Substitutions in a minibinder against an HNH nuclease domain-containing protein

The starting design was an 83-residue minibinder that rested its first and third helices against a helix and adjoining loop of the target, an HNH nuclease domain-containing protein.

Target sequence: MAPRRRTGPTDTVRLLVHQRDGGRCVRCDSPRDLTIHHRVNRGMGSSREEWINQPHNLLLVCTTCNSWFEDHPRESYSSGWKVRRPMRPDEMTVIYPGGAEYVLRADGTRARVMPPRRTSAPHSPAGGAR

Starting design: QTYQENAIEMIEILVKSFPEKEREAVKKYLKKKLKKKGIKNKEEYQEIMRKIIKEYEKYKEAKKKGDKDAIEKFLQKAKKILQ

Predicted starting complex, target first:
């Protein structure tokens, strides 16, 4: 008989998420009762996306905040704690404690998004849209 | 000491992937990466966890490739700490 296949993140990925998130809940900074939250849900039988269990789709959160996301969808999506298909997790930033904003990478790193400077317009060359 | 407690919990999860007879040596070896007075801040936690993950990945790659010399080297380092 074949052993039962594990469908969640590997132990290495779990440790990368703990390491990236500093052993504390991304929403409330609690160090207790931590679990791994999927920003894009693992639909039943639809977890074919290779990235569903990669670090950029995962957040370290306490169990209270994990439940909180389901009760507060607007705030969760606007803060990047939940991500709605077809958006990819590396295309949506995440708000961390203290208001810092990050883009999460598949390799388990993150990149800080700096607050916009007080500047009025994009430059007229090709990079000005956004 | 919540950072320290979390790191220890993570080490204990990793150790279960090793053969039973080697778990105590490996646990002690990985705990050597922790600071005696505890981990004081998030940056220290992140650096220590990076080192632990790096050591674990070396072992996993050696196991996956069947690299008996690399596996033996890792386990000898862990056993040395028990002496």
């Amino acid at each position: 008989m074949a052993p039962r296949r594990r469908t969640g993140p590997t132990d290495t990925v779990r440790l990368l998420v703990h390491q990236r998130d500093g052993g504390r809940c991304v929403r409330c900074d609690s160090p207790r009762d931590l679990t791994i939250h999927h920003r894009v849900n693992r639909g039943m039988g639809s977890s074919r996306e290779e990235w569903i269990n990669q670090p950029h789709n995962l957040l370290l959160v306490c169990t209270t905040c994990n439940s909180w996301f389901e009760d507060h969808p607007r705030e969760s999506y606007s803060s990047g704690w939940k991500v709605r298909r077809p958006m990819r997790p590396d295309e949506m930033t995440v708000i961390y404690p203290g208001g810092a904003e990050y883009v999460l990478r598949a390799d388990g790193t993150r990149a800080r998004v700096m607050p916009p400077r007080r500047t009025s317009a994009p430059h007229s060359p090709a990079g000005g849209a956004r | 000491q919540t950072y320290q407690e979390n790191a220890i919990e993570m080490i204990e999860i990793l150790v279960k992937s090793f053969p039973e007879k080697e778990r105590e040596a490996v646990k002690k070896y990985l705990k050597k990466k922790l600071k005696k007075k505890g981990i004081k801040n998030k940056e220290e936690y992140q650096e220590i966890m990076r080192k632990i993950i790096k050591e674990y990945e070396k072992y996993k790659e050696a196991k996956k490739k069947g690299d008996k010399d690399a596996i033996e080297k890792f386990l000898q380092k862990a056993k040395k700490i028990l002496q």

From binder helix 1, Y3, M10 and L14 met target R24, H18 and L15, respectively. Along helix 3, K42 and Y45 lay against target G22, Q46 hydrogen-bonded to target Q19 and R20, M49 and I53 covered target L15 and Q19, and E57 and K60 hydrogen-bonded to target T12. All structures and effects on binding were computed, not measured.

1. The binder was altered from I to V at position 53, and its predicted grip loosened greatly. The isoleucine had rested against target L15, L16 and Q19, whereas the variant could not be placed reliably on the target. Valine, one carbon smaller, may have underfilled this largely nonpolar patch.

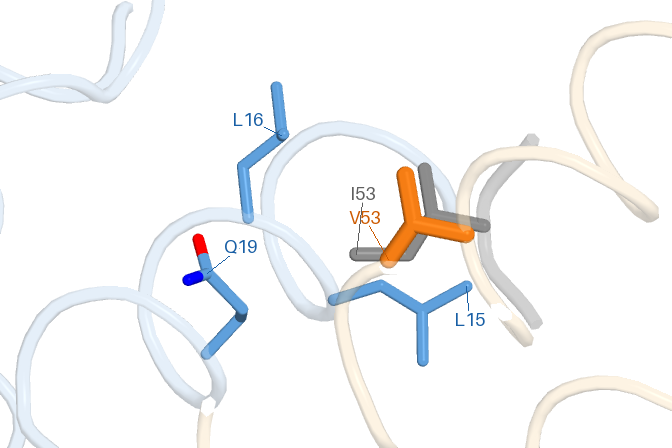
I to V at binder position 53, with the old side chain in gray, the new in orange, and target L15, L16 and Q19 in blue. The close-ups each come from a single predicted structure, whose polar contacts are dashed; a bond that most other predictions lack is treated as absent in the text.

2. Introducing N to S at position 6 increased predicted affinity, and this variant became the current lead. In helix 1, asparagine had grazed target H18, G23 and L34, while serine brushed only G23. Binder Q1 gained contacts with target R24 and P31, and binder Y56 reached target L15 as binder M49 left it. The smaller side chain may have let the helix settle more favorably.

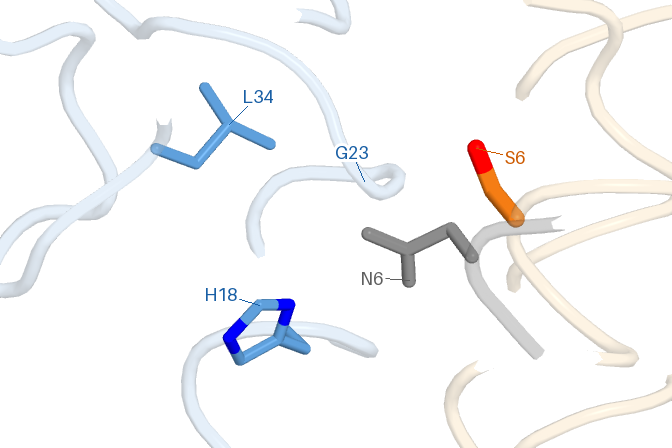
N to S at binder position 6, with target H18, G23 and L34.

3. Swapping K to R at position 42 left a much weaker predicted binder. Arginine kept the lysine's contact with target G22 and salt bridge to target D29, and added a hydrogen bond to the backbone of target D21. It also approached the positive charge of target R24, although the contacts did not clearly explain so large a loss.

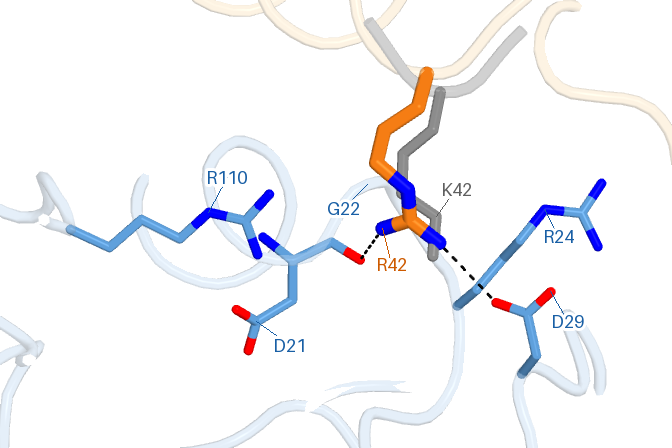
K to R at binder position 42, with target D21, G22, R24 and D29.

4. Following E to S at position 9, K to R at position 42 and R to K at position 50, predicted affinity increased, and all three were carried forward. Binder S9 lightly touched target H18 and L34, where glutamate had made no lasting contact, and position 50 still only grazed target Q19. Binder R42 again engaged target D21 and D29, now with target R110 as its like-charged neighbor, and binder S6 gained a hydrogen bond to the backbone of target G23. Since R42 alone had been unfavorable, one or both accompanying substitutions apparently made the difference.

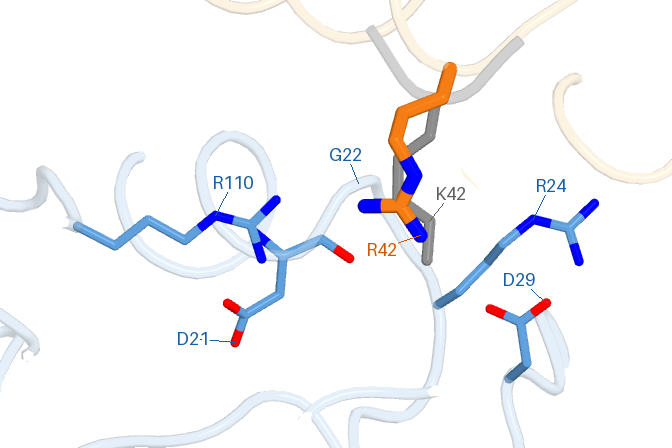
K to R at binder position 42, with target D21, G22, D29 and R110.

5. When M to F at position 49 and E to M at position 57 were made together, modelled binding improved, giving a new current lead. In helix 3, phenylalanine kept the contact with target Q19, while M57 lay against target T12 without the glutamate's hydrogen bond. Elsewhere, binder K16 gained a salt bridge to target D11. Broader nonpolar coverage of the target helix may have helped, but this variant did not separate the two substitutions.

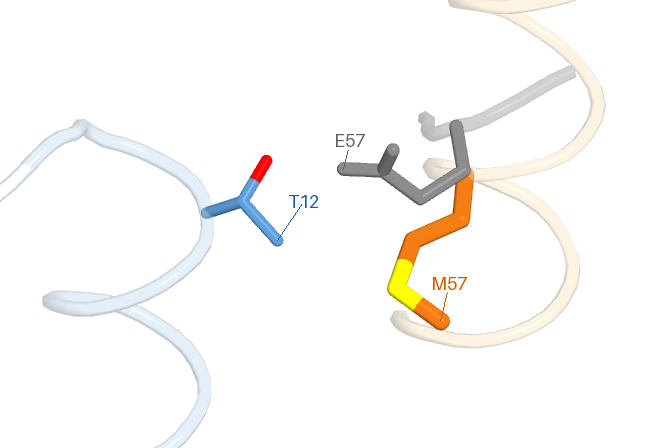
E to M at binder position 57, with target T12.

6. With S to T at position 9 and R to M at position 42 applied, predicted binding stayed roughly flat, and neither was kept. Threonine only skimmed target H18. Methionine stayed against target G22 but gave up the bonds to target D21 and D29, along with the repulsion from target R24. These losses and this relief may have offset each other.

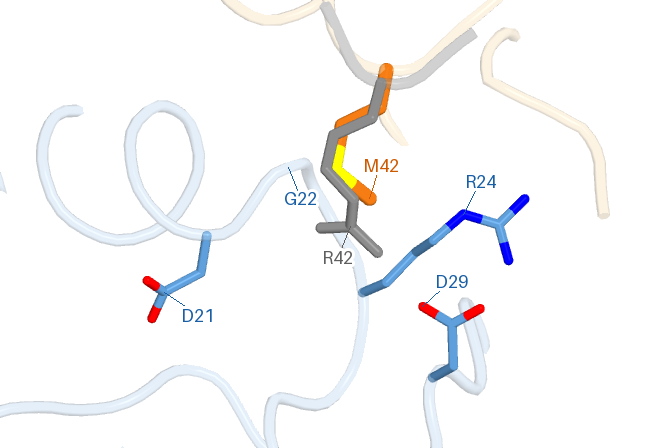
R to M at binder position 42, with target D21, G22, R24 and D29.

7. The binder was altered by K to L at position 16 and Q to L at position 46, and its computed grip loosened sharply. The first substitution removed the salt bridge to target D11, and the second removed a hydrogen bond to the backbone of target R20. A leucine side chain can supply neither, and new contact between binder L46 and target Q19 apparently did not compensate.

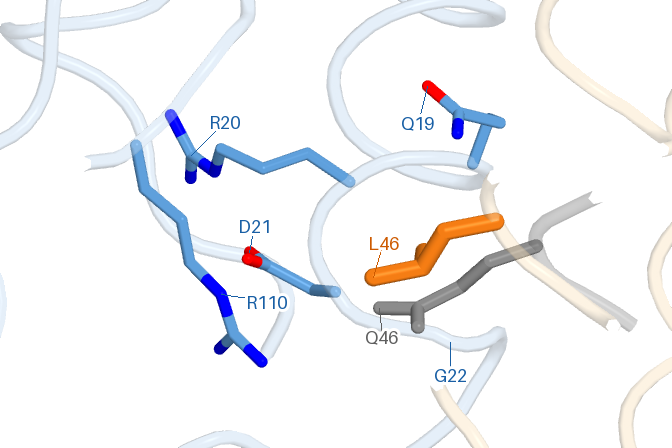
Q to L at binder position 46, with target Q19 and R20.

8. Introducing F to L at position 49, K to N at position 50 and I to V at position 53 greatly decreased predicted affinity. Binder L49 reached target H18 as well as Q19, and binder N50 hydrogen-bonded to Q19 where lysine had leaned against it, but valine lost the isoleucine's contact with target L16. Shrinking three neighboring side chains may have hollowed out the face of helix 3.

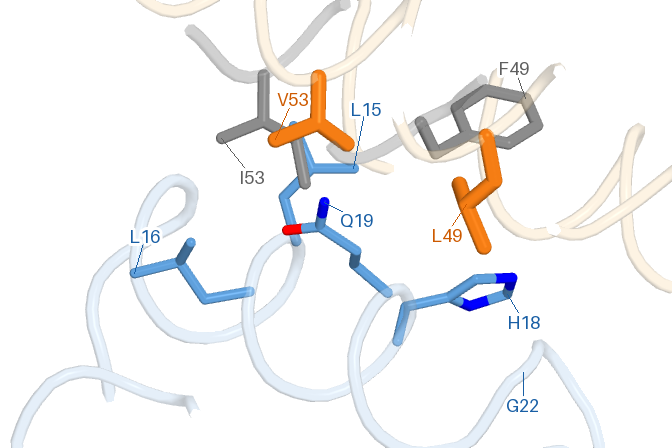
I to V at binder position 53 and F to L at position 49, with target L15, L16, H18 and Q19.

9. Swapping R to Y at position 42 produced a far weaker binder in the model. Tyrosine lay against target R20, G22 and R110 and hydrogen-bonded to the R20 backbone, but lost the bonds to target D21 and D29. The methionine variant had shed those without evident cost, so the bulky ring was the likelier cause, perhaps shifting the binder: its I13 also left target D11 and R14.

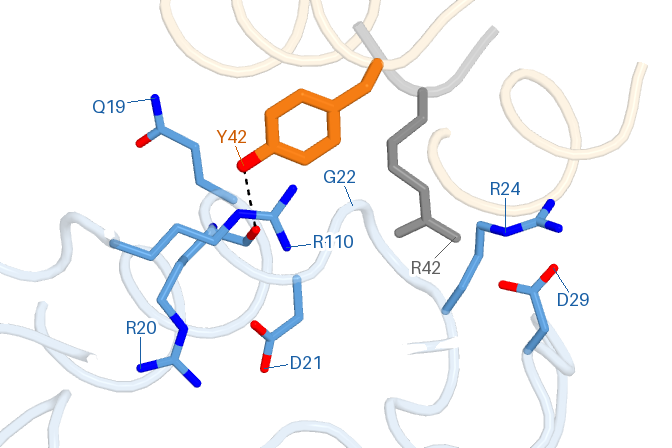
R to Y at binder position 42, with target R20, D21, G22, D29 and R110.

10. After T to N at position 2, predicted affinity was about that of the current lead, which was retained. This loop residue exchanged a hydrogen bond from its backbone to target R24 for contact with target R24 and P31, apparently an even trade.

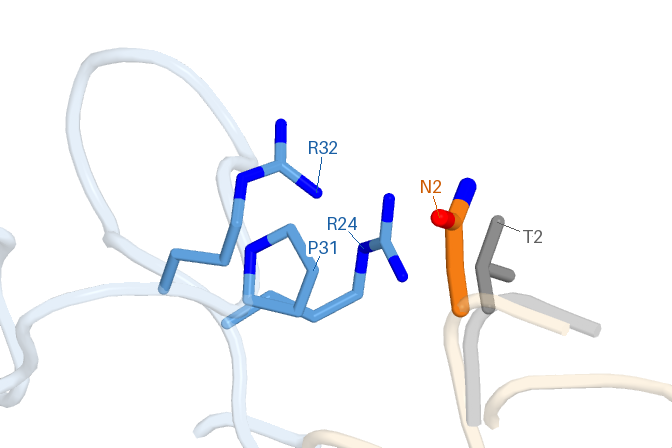
T to N at binder position 2, with target R24 and P31.

11. When Y to T at position 56 was made, predicted binding was compromised. The tyrosine had extended from helix 3 over target T12 and L15, whereas threonine, probably too short, made no persistent contact. The salt bridge from binder K16 to target D11 also disappeared.

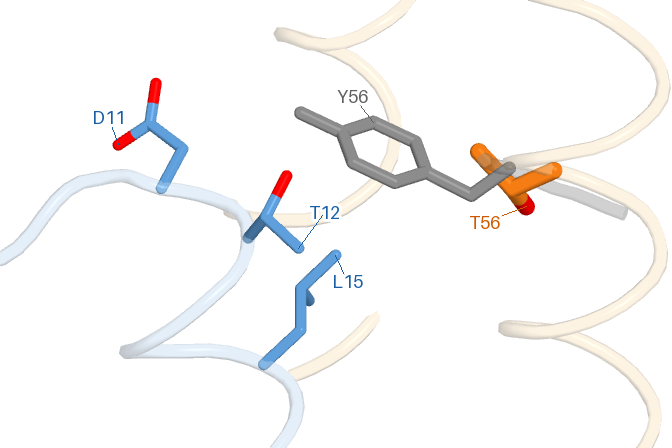
Y to T at binder position 56, with target D11, T12 and L15.

12. With S to D at position 6 applied, computed binding went down steeply. Serine had sat against target G23 and hydrogen-bonded to its backbone, while aspartate formed a salt bridge with target R24 instead. Binder E5 also lost contact with target P31 and R32, suggesting that the new charge pair came at the expense of a close fit along the loop.

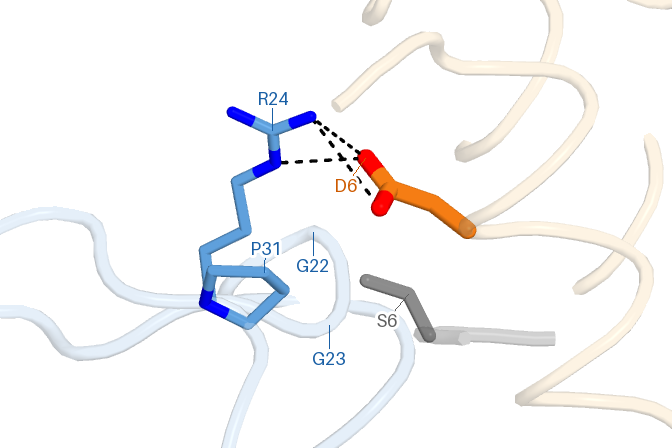
S to D at binder position 6, with target G23, R24 and P31.

13. The binder was altered by S to G at position 9, K to E at position 16 and F to Y at position 49, and its predicted hold became much looser. Glycine lost the serine's faint contacts, glutamate paired with target R14 where lysine had paired with target D11, and tyrosine remained on target Q19. Glycine can destabilize a helix and a hydroxyl is costly to bury, but no single cause was isolated.

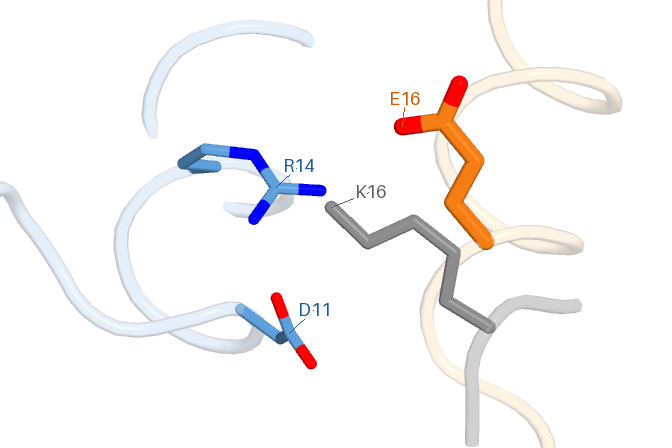
K to E at binder position 16, with target D11 and R14.

14. Introducing T to N at position 2 and Y to H at position 56 decreased modelled affinity. Asparagine lost the backbone hydrogen bond to target R24, and histidine kept target L15 but not T12. Binder K16 again lost its salt bridge. Because the position 2 substitution had been about neutral alone, the smaller, more polar ring was the likelier cause.

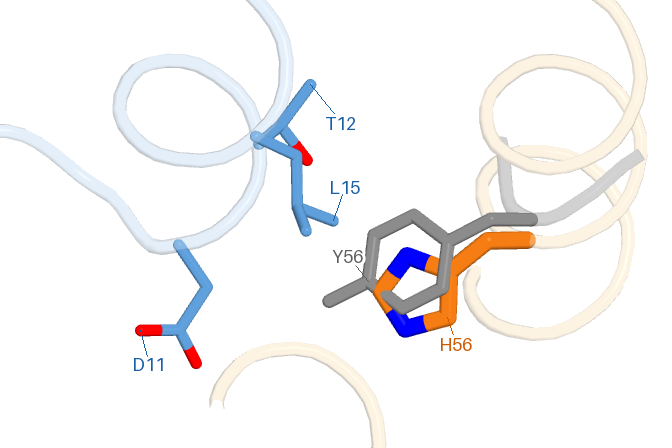
Y to H at binder position 56, with target D11, T12 and L15.

15. Swapping Q to E at position 46 left a binder predicted to be much weaker. Its backbone still hydrogen-bonded to target Q19, but the side-chain bond to the target R20 backbone vanished, as did the salt bridge from binder K16. Glutamate, like leucine, lacks the amide that can donate a hydrogen bond to a backbone carbonyl, which plausibly explained the decline.

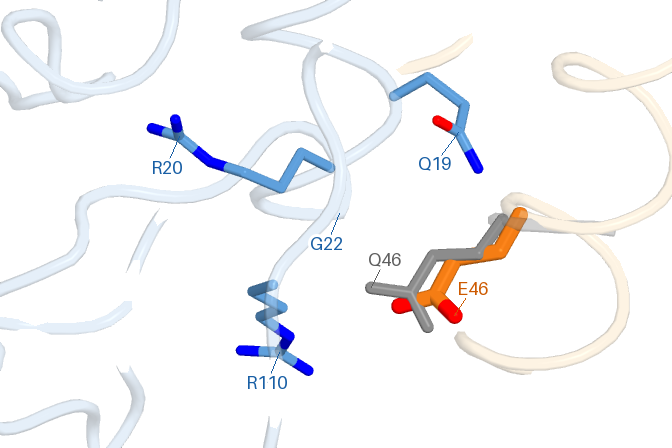
Q to E at binder position 46, with target Q19 and R20.

16. Following F to M at position 49, predicted affinity fell far below that of the current lead. Both side chains touched target Q19, but binder T2 lost its hydrogen bond to target R24, and binder E5 left target P31 and R32. This reversion isolated a contribution from phenylalanine, whose rigid ring may have steadied the overall pose.

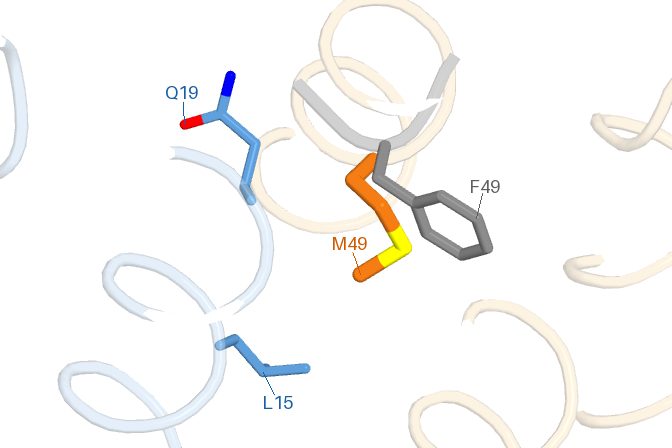
F to M at binder position 49, with target L15 and Q19.

17. When S to T at position 6 was made, expected binding was severely compromised. Threonine still touched target G23 but lost the hydrogen bond to its backbone despite retaining a hydroxyl, and binder T2 and E5 lost contacts with the target loop. The added methyl group probably crowded a tight site.

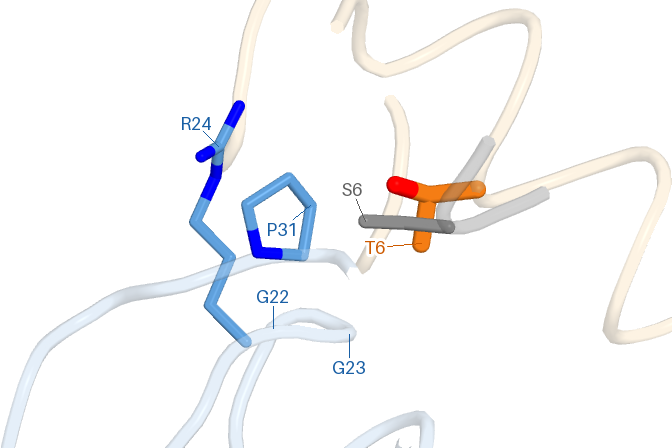
S to T at binder position 6, with target G23, R24 and P31.

The best design was variant 5, predicted to bind far better than the start. It carried N to S at position 6, E to S at 9, K to R at 42, M to F at 49, R to K at 50 and E to M at 57.

Final design: QTYQESAISMIEILVKSFPEKEREAVKKYLKKKLKKKGIKNREEYQEIFKKIIKEYMKYKEAKKKGDKDAIEKFLQKAKKILQ

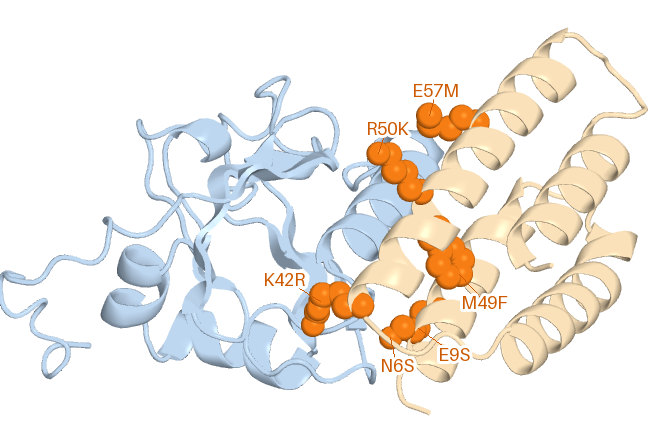
The final complex, with the target in pale blue, the binder in pale orange and side chains that differ from the start as orange spheres.

Along the target helix from T12 to Q19, the predictions favored large, mostly nonpolar binder side chains: F49, I53 and Y56, accompanied by M10, I13 and M57, which were not tested individually. Against the target backbone at G23 and R20, they favored closely fitting hydrogen-bond donors, a small serine at binder position 6 and glutamine at 46. Lysine at binder position 16 complemented target D11, although it was only replaced alongside other residues. Binder position 42 depended on context, accepting arginine or methionine in combination with other substitutions. The changes to avoid in the binder were smaller side chains at 49, 53 or 56, larger ones at 6, loss of the amide at 46 and tyrosine at 42. A new salt bridge or hydrogen bond did not by itself ensure stronger predicted binding.